Edits to a minibinder for a Streptomycetaceae nitrogen fixation protein

The target was a nitrogen fixation protein from Streptomycetaceae, possibly a single domain of it. Its site was a largely nonpolar surface of loops, strands and short helical stretches, with a few acidic side chains. The structures and binding effects described here were all predicted by computation, and none was measured.

Target sequence: MDEQENVAWCPSSKPDRPEAVVLGVHADSDGLSYLDTPVPAAEATVFLPVDVLPTKAIRFAAHCYAECAQRVGDDCGLVTKVARHAPSVEESSLPKCHLRPRCKWWQQTGIDACRRCPLVVHDVKVGDELTMRIANPNVAADEV

Starting design: MSKEELIKLFFKNLDIIAKPLGISDEEVEEIKKKVIEIVNNKDLSDEEVHEILTEIFHDILLNR

Modelled complex:
């Protein structure tokens, strides 16, 4: 049981962490529909075919861990690139997000991250150059 | 997982994702009835039930 409420979370994780939960689901290319109630990732993935990338349809969240390839010192390098370079949703209001109080992206970057978070998912088969450079941990924010 | 455990988990997952995906209460009930009918087919193994539920869940997530 995670009793420490100050552990930061990443809203764009893989489902294989033991604490991983479903943050939301994608419908077509309309962005992310956030769940009201988190679902353990292990439960959600029981019904996904082995040949389908779970992250194509489902946004997962897990702890922001120190060994993450995207980490730059104490900061998340990914959200720095997302906030600076990724497209923003058109709406001025933020979606309700149960993760936000513990979200590293919110804590580090605030509203600029949340306006882009719904659109961060990308189809690896048809990815554009910008999306791939943002996601690549070897590309610094000033090199995107 | 047993058939009973798989069904319970499937219904839990369906109830949670339905609203974000725009699936009506009527559609949810139709899906649940289909699943119950499948489980009542006495010749299916736990693995076969799992495969069928996976196909249904995949269609729900990726065809919306």
């Amino acid at each position: 049981m995670d009793e420490q409420e100050n552990v930061a979370w990443c809203p764009s994780s893989k489902p294989d962490r033991p604490e991983a939960v479903v943050l939301g689901v994608h419908a077509d290319s309309d962005g992310l529909s956030y769940l009201d109630t988190p679902v353990p990732a292990a439960e959600a993935t029981v019904f996904l075919p082995v040949d389908v990338l779970p992250t194509k349809a489902i946004r997962f969240a897990a702890h922001c861990y120190a060994e993450c390839a995207q980490r730059v010192g104490d900061d998340c390098g990914l959200v720095t690139k997302v906030a600076r370079h990724a497209p923003s949703v058109e709406e001025s209001s933020l979606p309700k997000c149960h993760l936000r109080p513990r979200c590293k992206w919110w804590q580090q970057t605030g509203i600029d991250a949340c306006r882009r978070c719904p659109l961060v998912v990308h189809d690896v088969k048809v990815g554009d150059e910008l999306t791939m450079r943002i996601a690549n941990p070897n590309v610094a924010a000033d090199e995107v | 997982m047993s058939k009973e455990e798989l069904i319970k988990l499937f219904f839990k997952n369906l109830d949670i994702i339905a609203k974000p995906l725009g699936i009506s209460d009527e559609e949810v009930e139709e899906i649940k009835k289909k699943v119950i009918e499948i489980v009542n087919n006495k010749d299916l193994s736990d693995e076969e039930v799992h495969e069928i539920l996976t196909e249904i869940f995949h269609d729900i997530l990726l065809n919306r």

The 64-residue binder met the site with its first and third helices. The first ran past target E43, V39, L35 and S33, the third lay against target P49, V52 and I58, and both touched target F47. A script chose the edits and built each mutant on the best design so far, against which it was then compared.

The first mutant was N13R. Binder N13, in the first helix, had made a hydrogen bond to the backbone of target E43. The edit was predicted to impair binding severely. No reliable bound arrangement emerged, so the arginine's contacts were unknown. Although its charge might seem to suit a glutamate, the original bond was to the main chain, and arginine was probably too long to replace a short amide there.

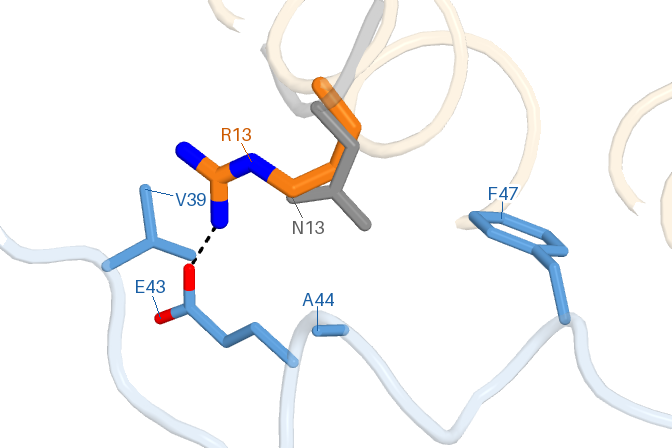
Binder edit N13R near target V39, E43, A44 and F47, with the old side chain in gray, the new one in orange and target residues in blue. Each close-up shows one of several predicted models, with close polar atoms joined by dashes; the text goes by what most predictions agree on, which may be fewer bonds.

K12E+L21I changed two residues of the first helix. Binder K12 had formed a salt bridge with target E43, and binder L21 had rested on target V25. Computed binding went down. E12 kept no steady contact, while I21 held on to target V25 and also reached A27. Replacing an attractive charge pair with neighboring acids was the likelier cause, though the edits were not tested separately.

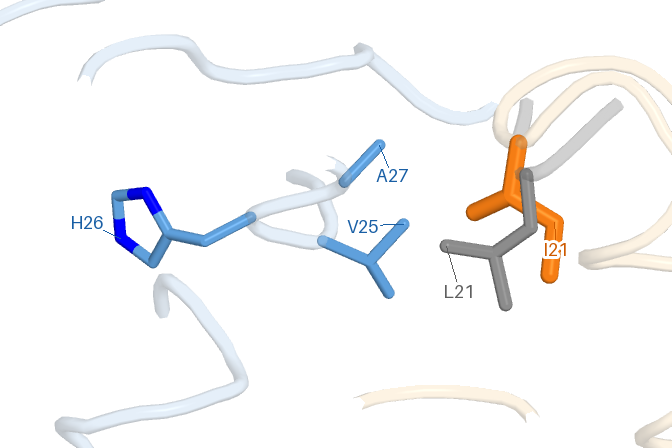
Binder edit L21I beside target V25, H26 and A27.

L9R replaced a first-helix leucine that had nestled against target E43, V46 and F47. This mutant was predicted to weaken binding greatly. The model could not place it on the target with confidence. A charged group was probably hard to accommodate against the valine and phenylalanine, even with a glutamate nearby.

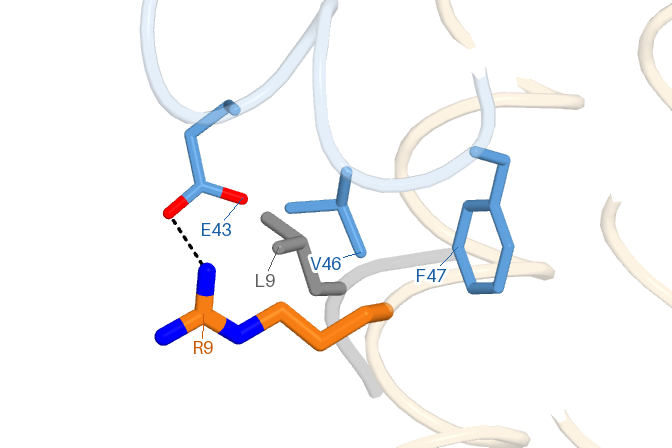
Binder edit L9R with target E43, V46 and F47.

M1W+L62E altered both ends of the binder, where M1 had only grazed target V46 and L62 had grazed target V52. Computed binding stayed about the same, and the edits were not kept. W1 settled on target V46, and E62 had no lasting contact. Elsewhere, binder N13 gained contact with target A44 and binder L21 lost target V25. These small changes may have offset one another, or simply mattered little.

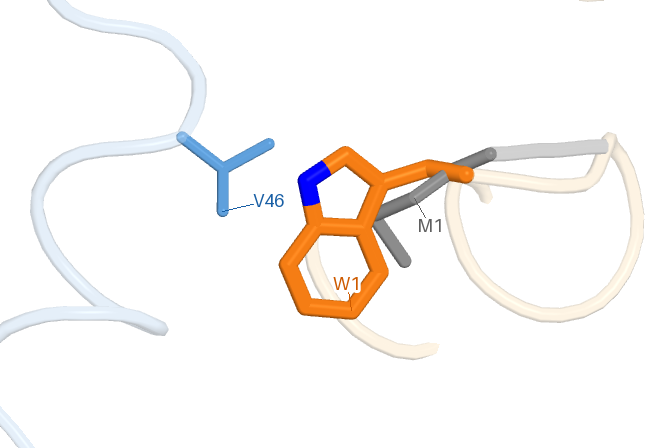
Binder edit M1W next to target V46.

L9M returned to the binder leucine lying against target E43, V46 and F47. The edit was predicted to impair binding. M9 still touched target V46 and F47 but no longer E43, and binder H50 stopped packing against target V46. Methionine preserved the nonpolar character, which suggested that leucine's branched shape also mattered.

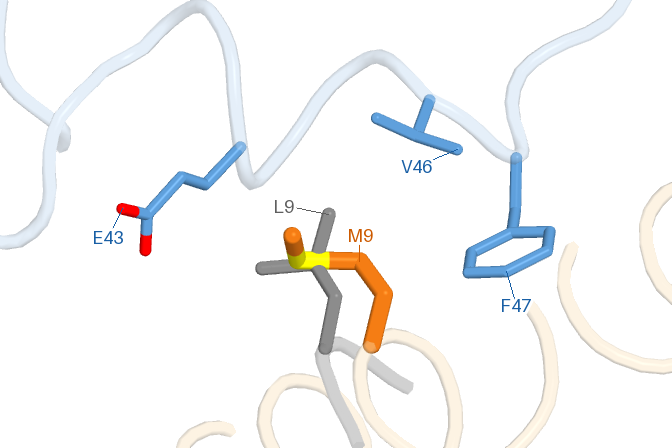
Binder edit L9M among target E43, V46 and F47.

L21V+L53I put a beta-branched residue into each contact helix. Binder L21 had touched target V25, and binder L53 had touched target F47. Computed binding fell sharply. The complex was too uncertain for contacts to be read. Both replacements favor helices less than leucine does, and valine has less reach, but the loss could not be assigned to either edit.

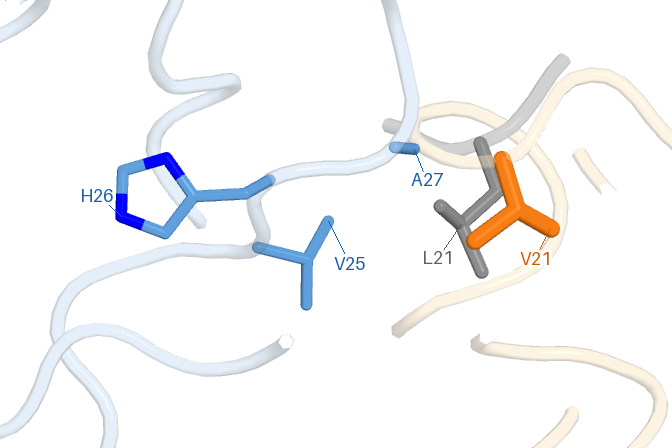
Binder edit L21V near target V25, H26 and A27.

R64K changed the binder's C-terminal residue, which had brushed target A27 and D28. Predicted binding was essentially unchanged, and the edit was not carried forward. K64 brushed the same residues, as might be expected when one long, positive side chain replaces another at the fringe of an interface.

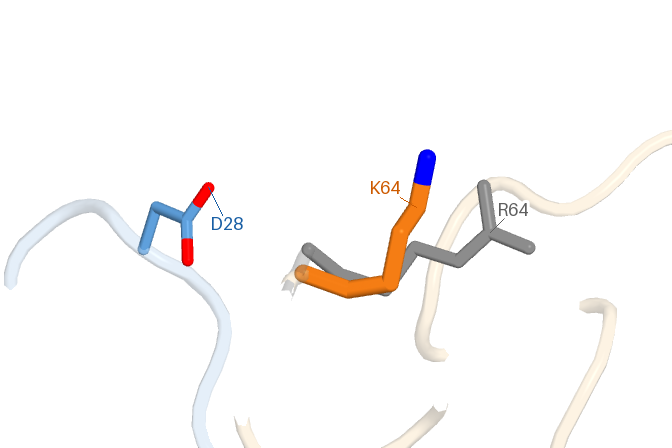
Binder edit R64K beside target D28.

E4A+I16H made two changes in the first helix. Binder E4 had no steady target contact, whereas binder I16 had lain against target L35 and V39. The pair was predicted to improve binding, and this mutant became the best design so far. A4 also stayed clear of the target. H16 kept target V39 and exchanged L35 for T37, so a polar ring may have suited this partly polar loop. Alanine could also have helped by stabilizing the helix.

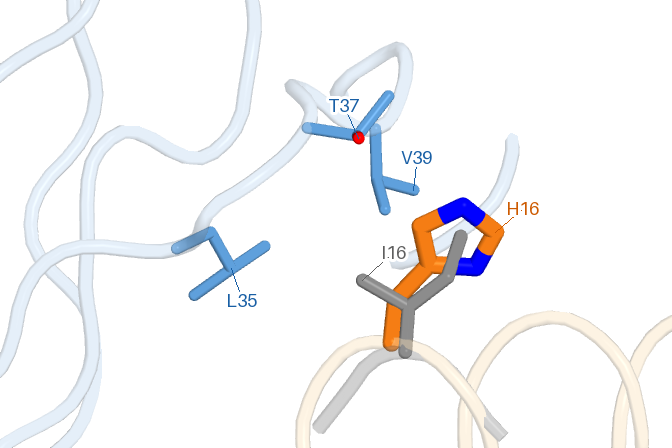
Binder edit I16H with target L35, T37 and V39.

H16V replaced the new binder histidine, which touched target T37 and V39, while leaving A4 in place. Computed binding went down. V16 contacted target L35 and V39, as the original isoleucine had. Histidine was thus preferred to valine here, plausibly because it reached the threonine, which neither aliphatic residue did.

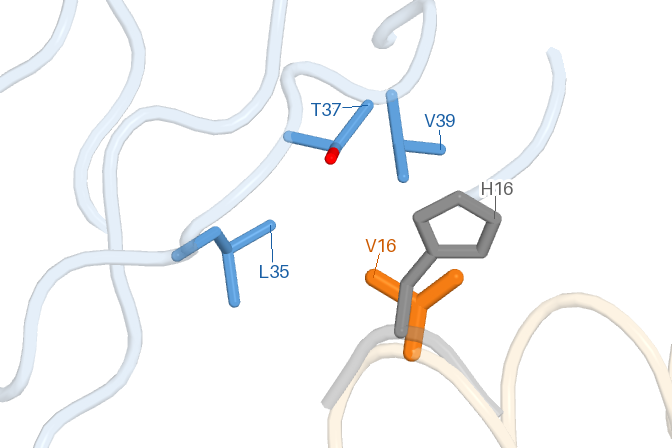
Binder edit H16V with target L35, T37 and V39.

H50V changed a third-helix histidine that had hydrogen-bonded to the backbone of target V46 and leaned on V46 and F47. The edit was predicted to weaken binding drastically. No dependable model of the complex resulted. Valine's side chain cannot make that hydrogen bond and is smaller than the ring, so a polar anchor and some packing were probably lost together.

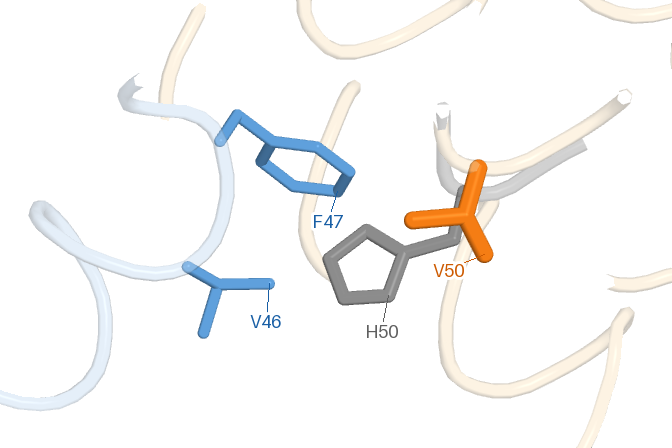
Binder edit H50V near target V46 and F47.

I17R+F57Y involved both helices. Binder I17 had contacted target V25, and binder F57 had lain against target F47 and L48. Computed binding dropped steeply. The binder's position on the target was left uncertain. Each edit brought a polar group into nonpolar surroundings, a charge in one case and a hydroxyl in the other, and either could have been responsible.

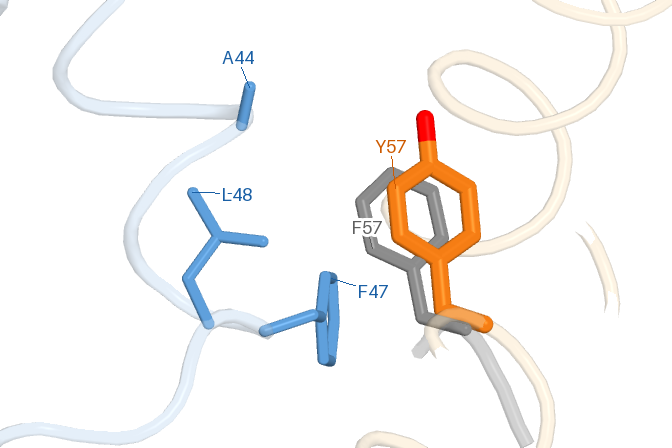
Binder edit F57Y, with the mutant laid onto the earlier design's pose, near target A44, F47 and L48.

N13R+R64A again replaced the binder asparagine bonded to the backbone of target E43, along with the terminal arginine that skimmed target A27 and D28. The mutant was predicted to impair binding heavily. It too lacked a trustworthy bound structure. Since N13R alone had done the same to the starting design, it was probably enough to explain this result.

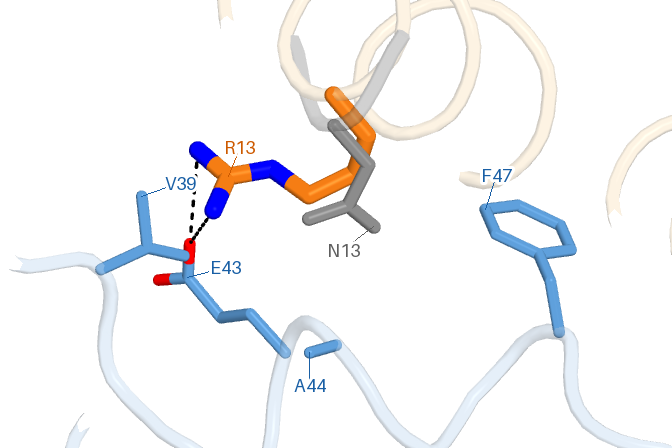
Binder edit N13R near target V39, E43, A44 and F47.

F57R+R64Q replaced the binder phenylalanine against target F47 and L48, and the arginine lightly touching target A27 and D28. Computed binding went far down. The prediction did not settle on a convincing complex. A charge against nonpolar side chains seemed a likelier cause than the change at the binder's tip, although neither edit was isolated.

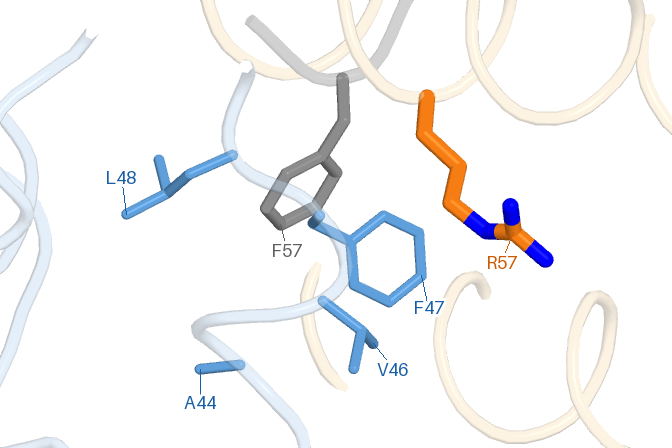
Binder edit F57R near target A44, V46, F47 and L48.

F57M changed that same binder phenylalanine, the neighbor of target F47 and L48, on its own. Predicted binding held roughly level, and F57 was retained. M57 preserved both contacts, and binder L62 picked up target P54. The position apparently did not require an aromatic ring if the replacement was sizeable and nonpolar.

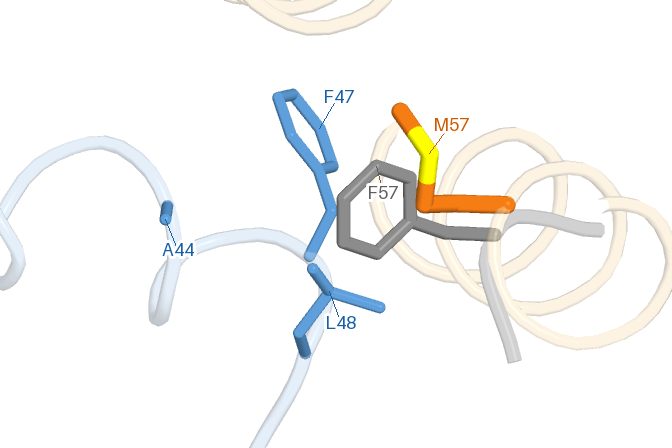
Binder edit F57M with target A44, F47 and L48.

L9M+R64K combined two earlier edits, at the binder leucine against target E43, V46 and F47 and the binder arginine skirting target A27 and D28. The pair was predicted to weaken binding. This time M9 kept target E43 and F47 but lost V46, while K64 grazed only D28. The single mutants pointed to L9M as the cause, and in neither model did methionine keep all of leucine's contacts.

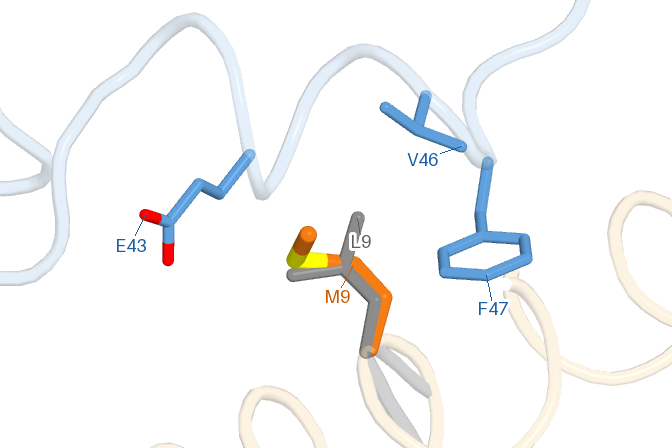
Binder edit L9M among target E43, V46 and F47.

L21M+F57H changed binder L21, on target V25, and binder F57, on target F47 and L48. Computed binding went down by a large margin. M21 stayed on target V25. H57 touched target F47 and hydrogen-bonded to its backbone but lost L48, and binder H16 lost target T37. The new bond may not have repaid the cost of burying a polar ring. That reading fitted the other mutants at binder position 57, but a contribution from L21M could not be excluded.

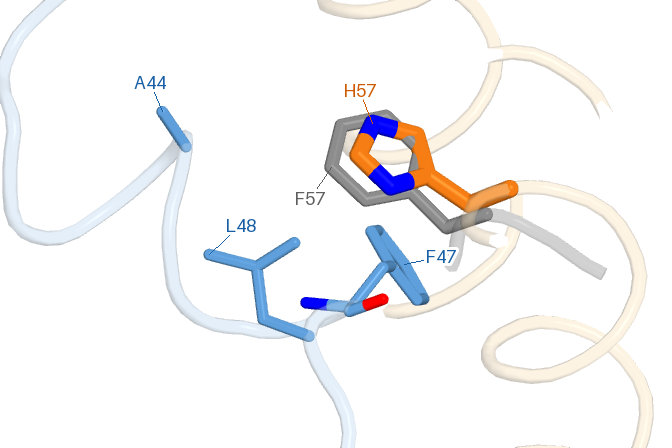
Binder edit F57H with target A44, F47 and L48.

I17F replaced the first-helix isoleucine that had touched target V25. The edit was predicted to strengthen binding and was carried into the best design so far. F17 kept target V25 and extended to V22, A44 and I58. The larger ring probably filled a nonpolar hollow that isoleucine had only bordered, a setting that would also disfavor the arginine tried earlier.

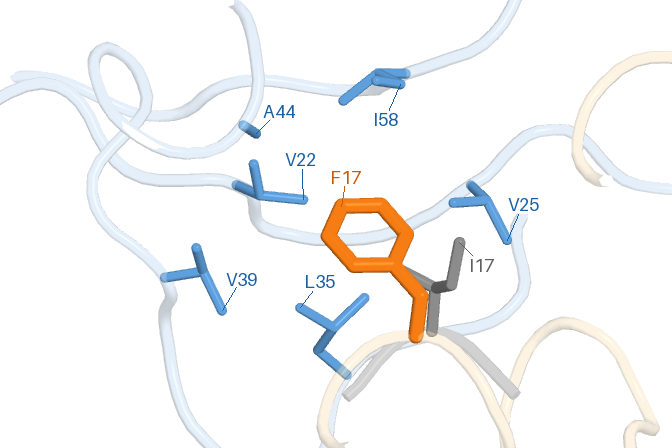
Binder edit I17F among target V22, V25, L35, V39, A44 and I58.

L53F+L62I changed two leucines of the third helix. Binder L53 had rested on target F47, while binder L62 had no steady contact in this design. Computed binding went up, and both edits were kept. F53 remained on target F47, I62 still had no steady partner, and binder F57 lost contact with target L48. The contacts alone did not explain the gain. Closer packing between the aromatic rings of binder F53 and target F47 was possible, but L53F was not tested alone.

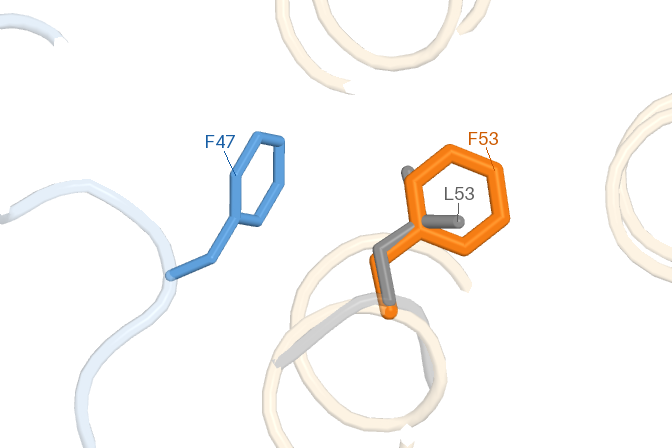
Binder edit L53F beside target F47.

That mutant was the best design overall, carrying E4A+I16H+I17F+L53F+L62I. It was predicted to bind far better than the starting design, and its interface was modelled with confidence. In this model binder H16 hydrogen-bonded to target T37, binder F17 also reached target L35, and binder K19 formed a salt bridge with target D36.

Final design: MSKAELIKLFFKNLDHFAKPLGISDEEVEEIKKKVIEIVNNKDLSDEEVHEIFTEIFHDILINR

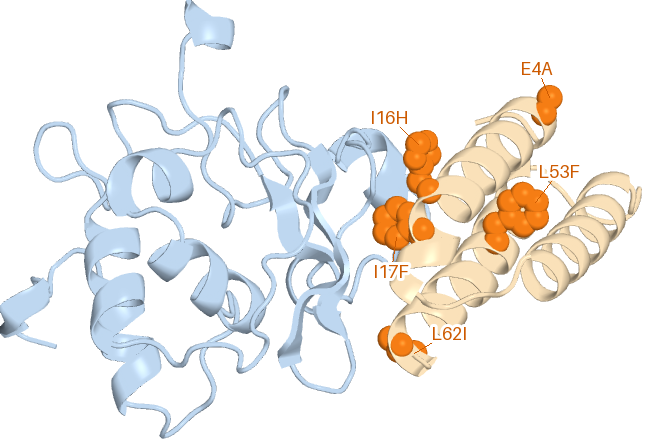
The whole final complex, with the target in pale blue, the binder in pale orange and the side chains that differ from the start as orange spheres.

Overall, the predictions favored a binder that enclosed target F47, here with L6, L9, F10, H50, F53, T54 and F57. Binder position 9 did best with leucine, position 57 accepted phenylalanine or methionine, and phenylalanine at 53 accompanied a gain. The nonpolar patch formed by target V22, V25, A44 and I58 favored a large aromatic side chain at binder position 17. Binder P20, L21, H58 and L61 supplied further packing, though of these only L21 was varied, and never alone.

The predictions also favored well-placed polar groups: binder N13 and H50 bonded to the backbone of target E43 and V46, histidine at binder position 16 beside target T37, and probably a positive residue at binder position 12 facing target E43. They argued against arginine at binder positions 9 and 13, methionine at 9, and valine at 16 or 50. On the less direct evidence of paired edits, they also disfavored a charge at 17, polar groups at 57, an acid at 12, and valine at 21 combined with isoleucine at 53. Edits confined to the binder's ends made little difference to computed binding.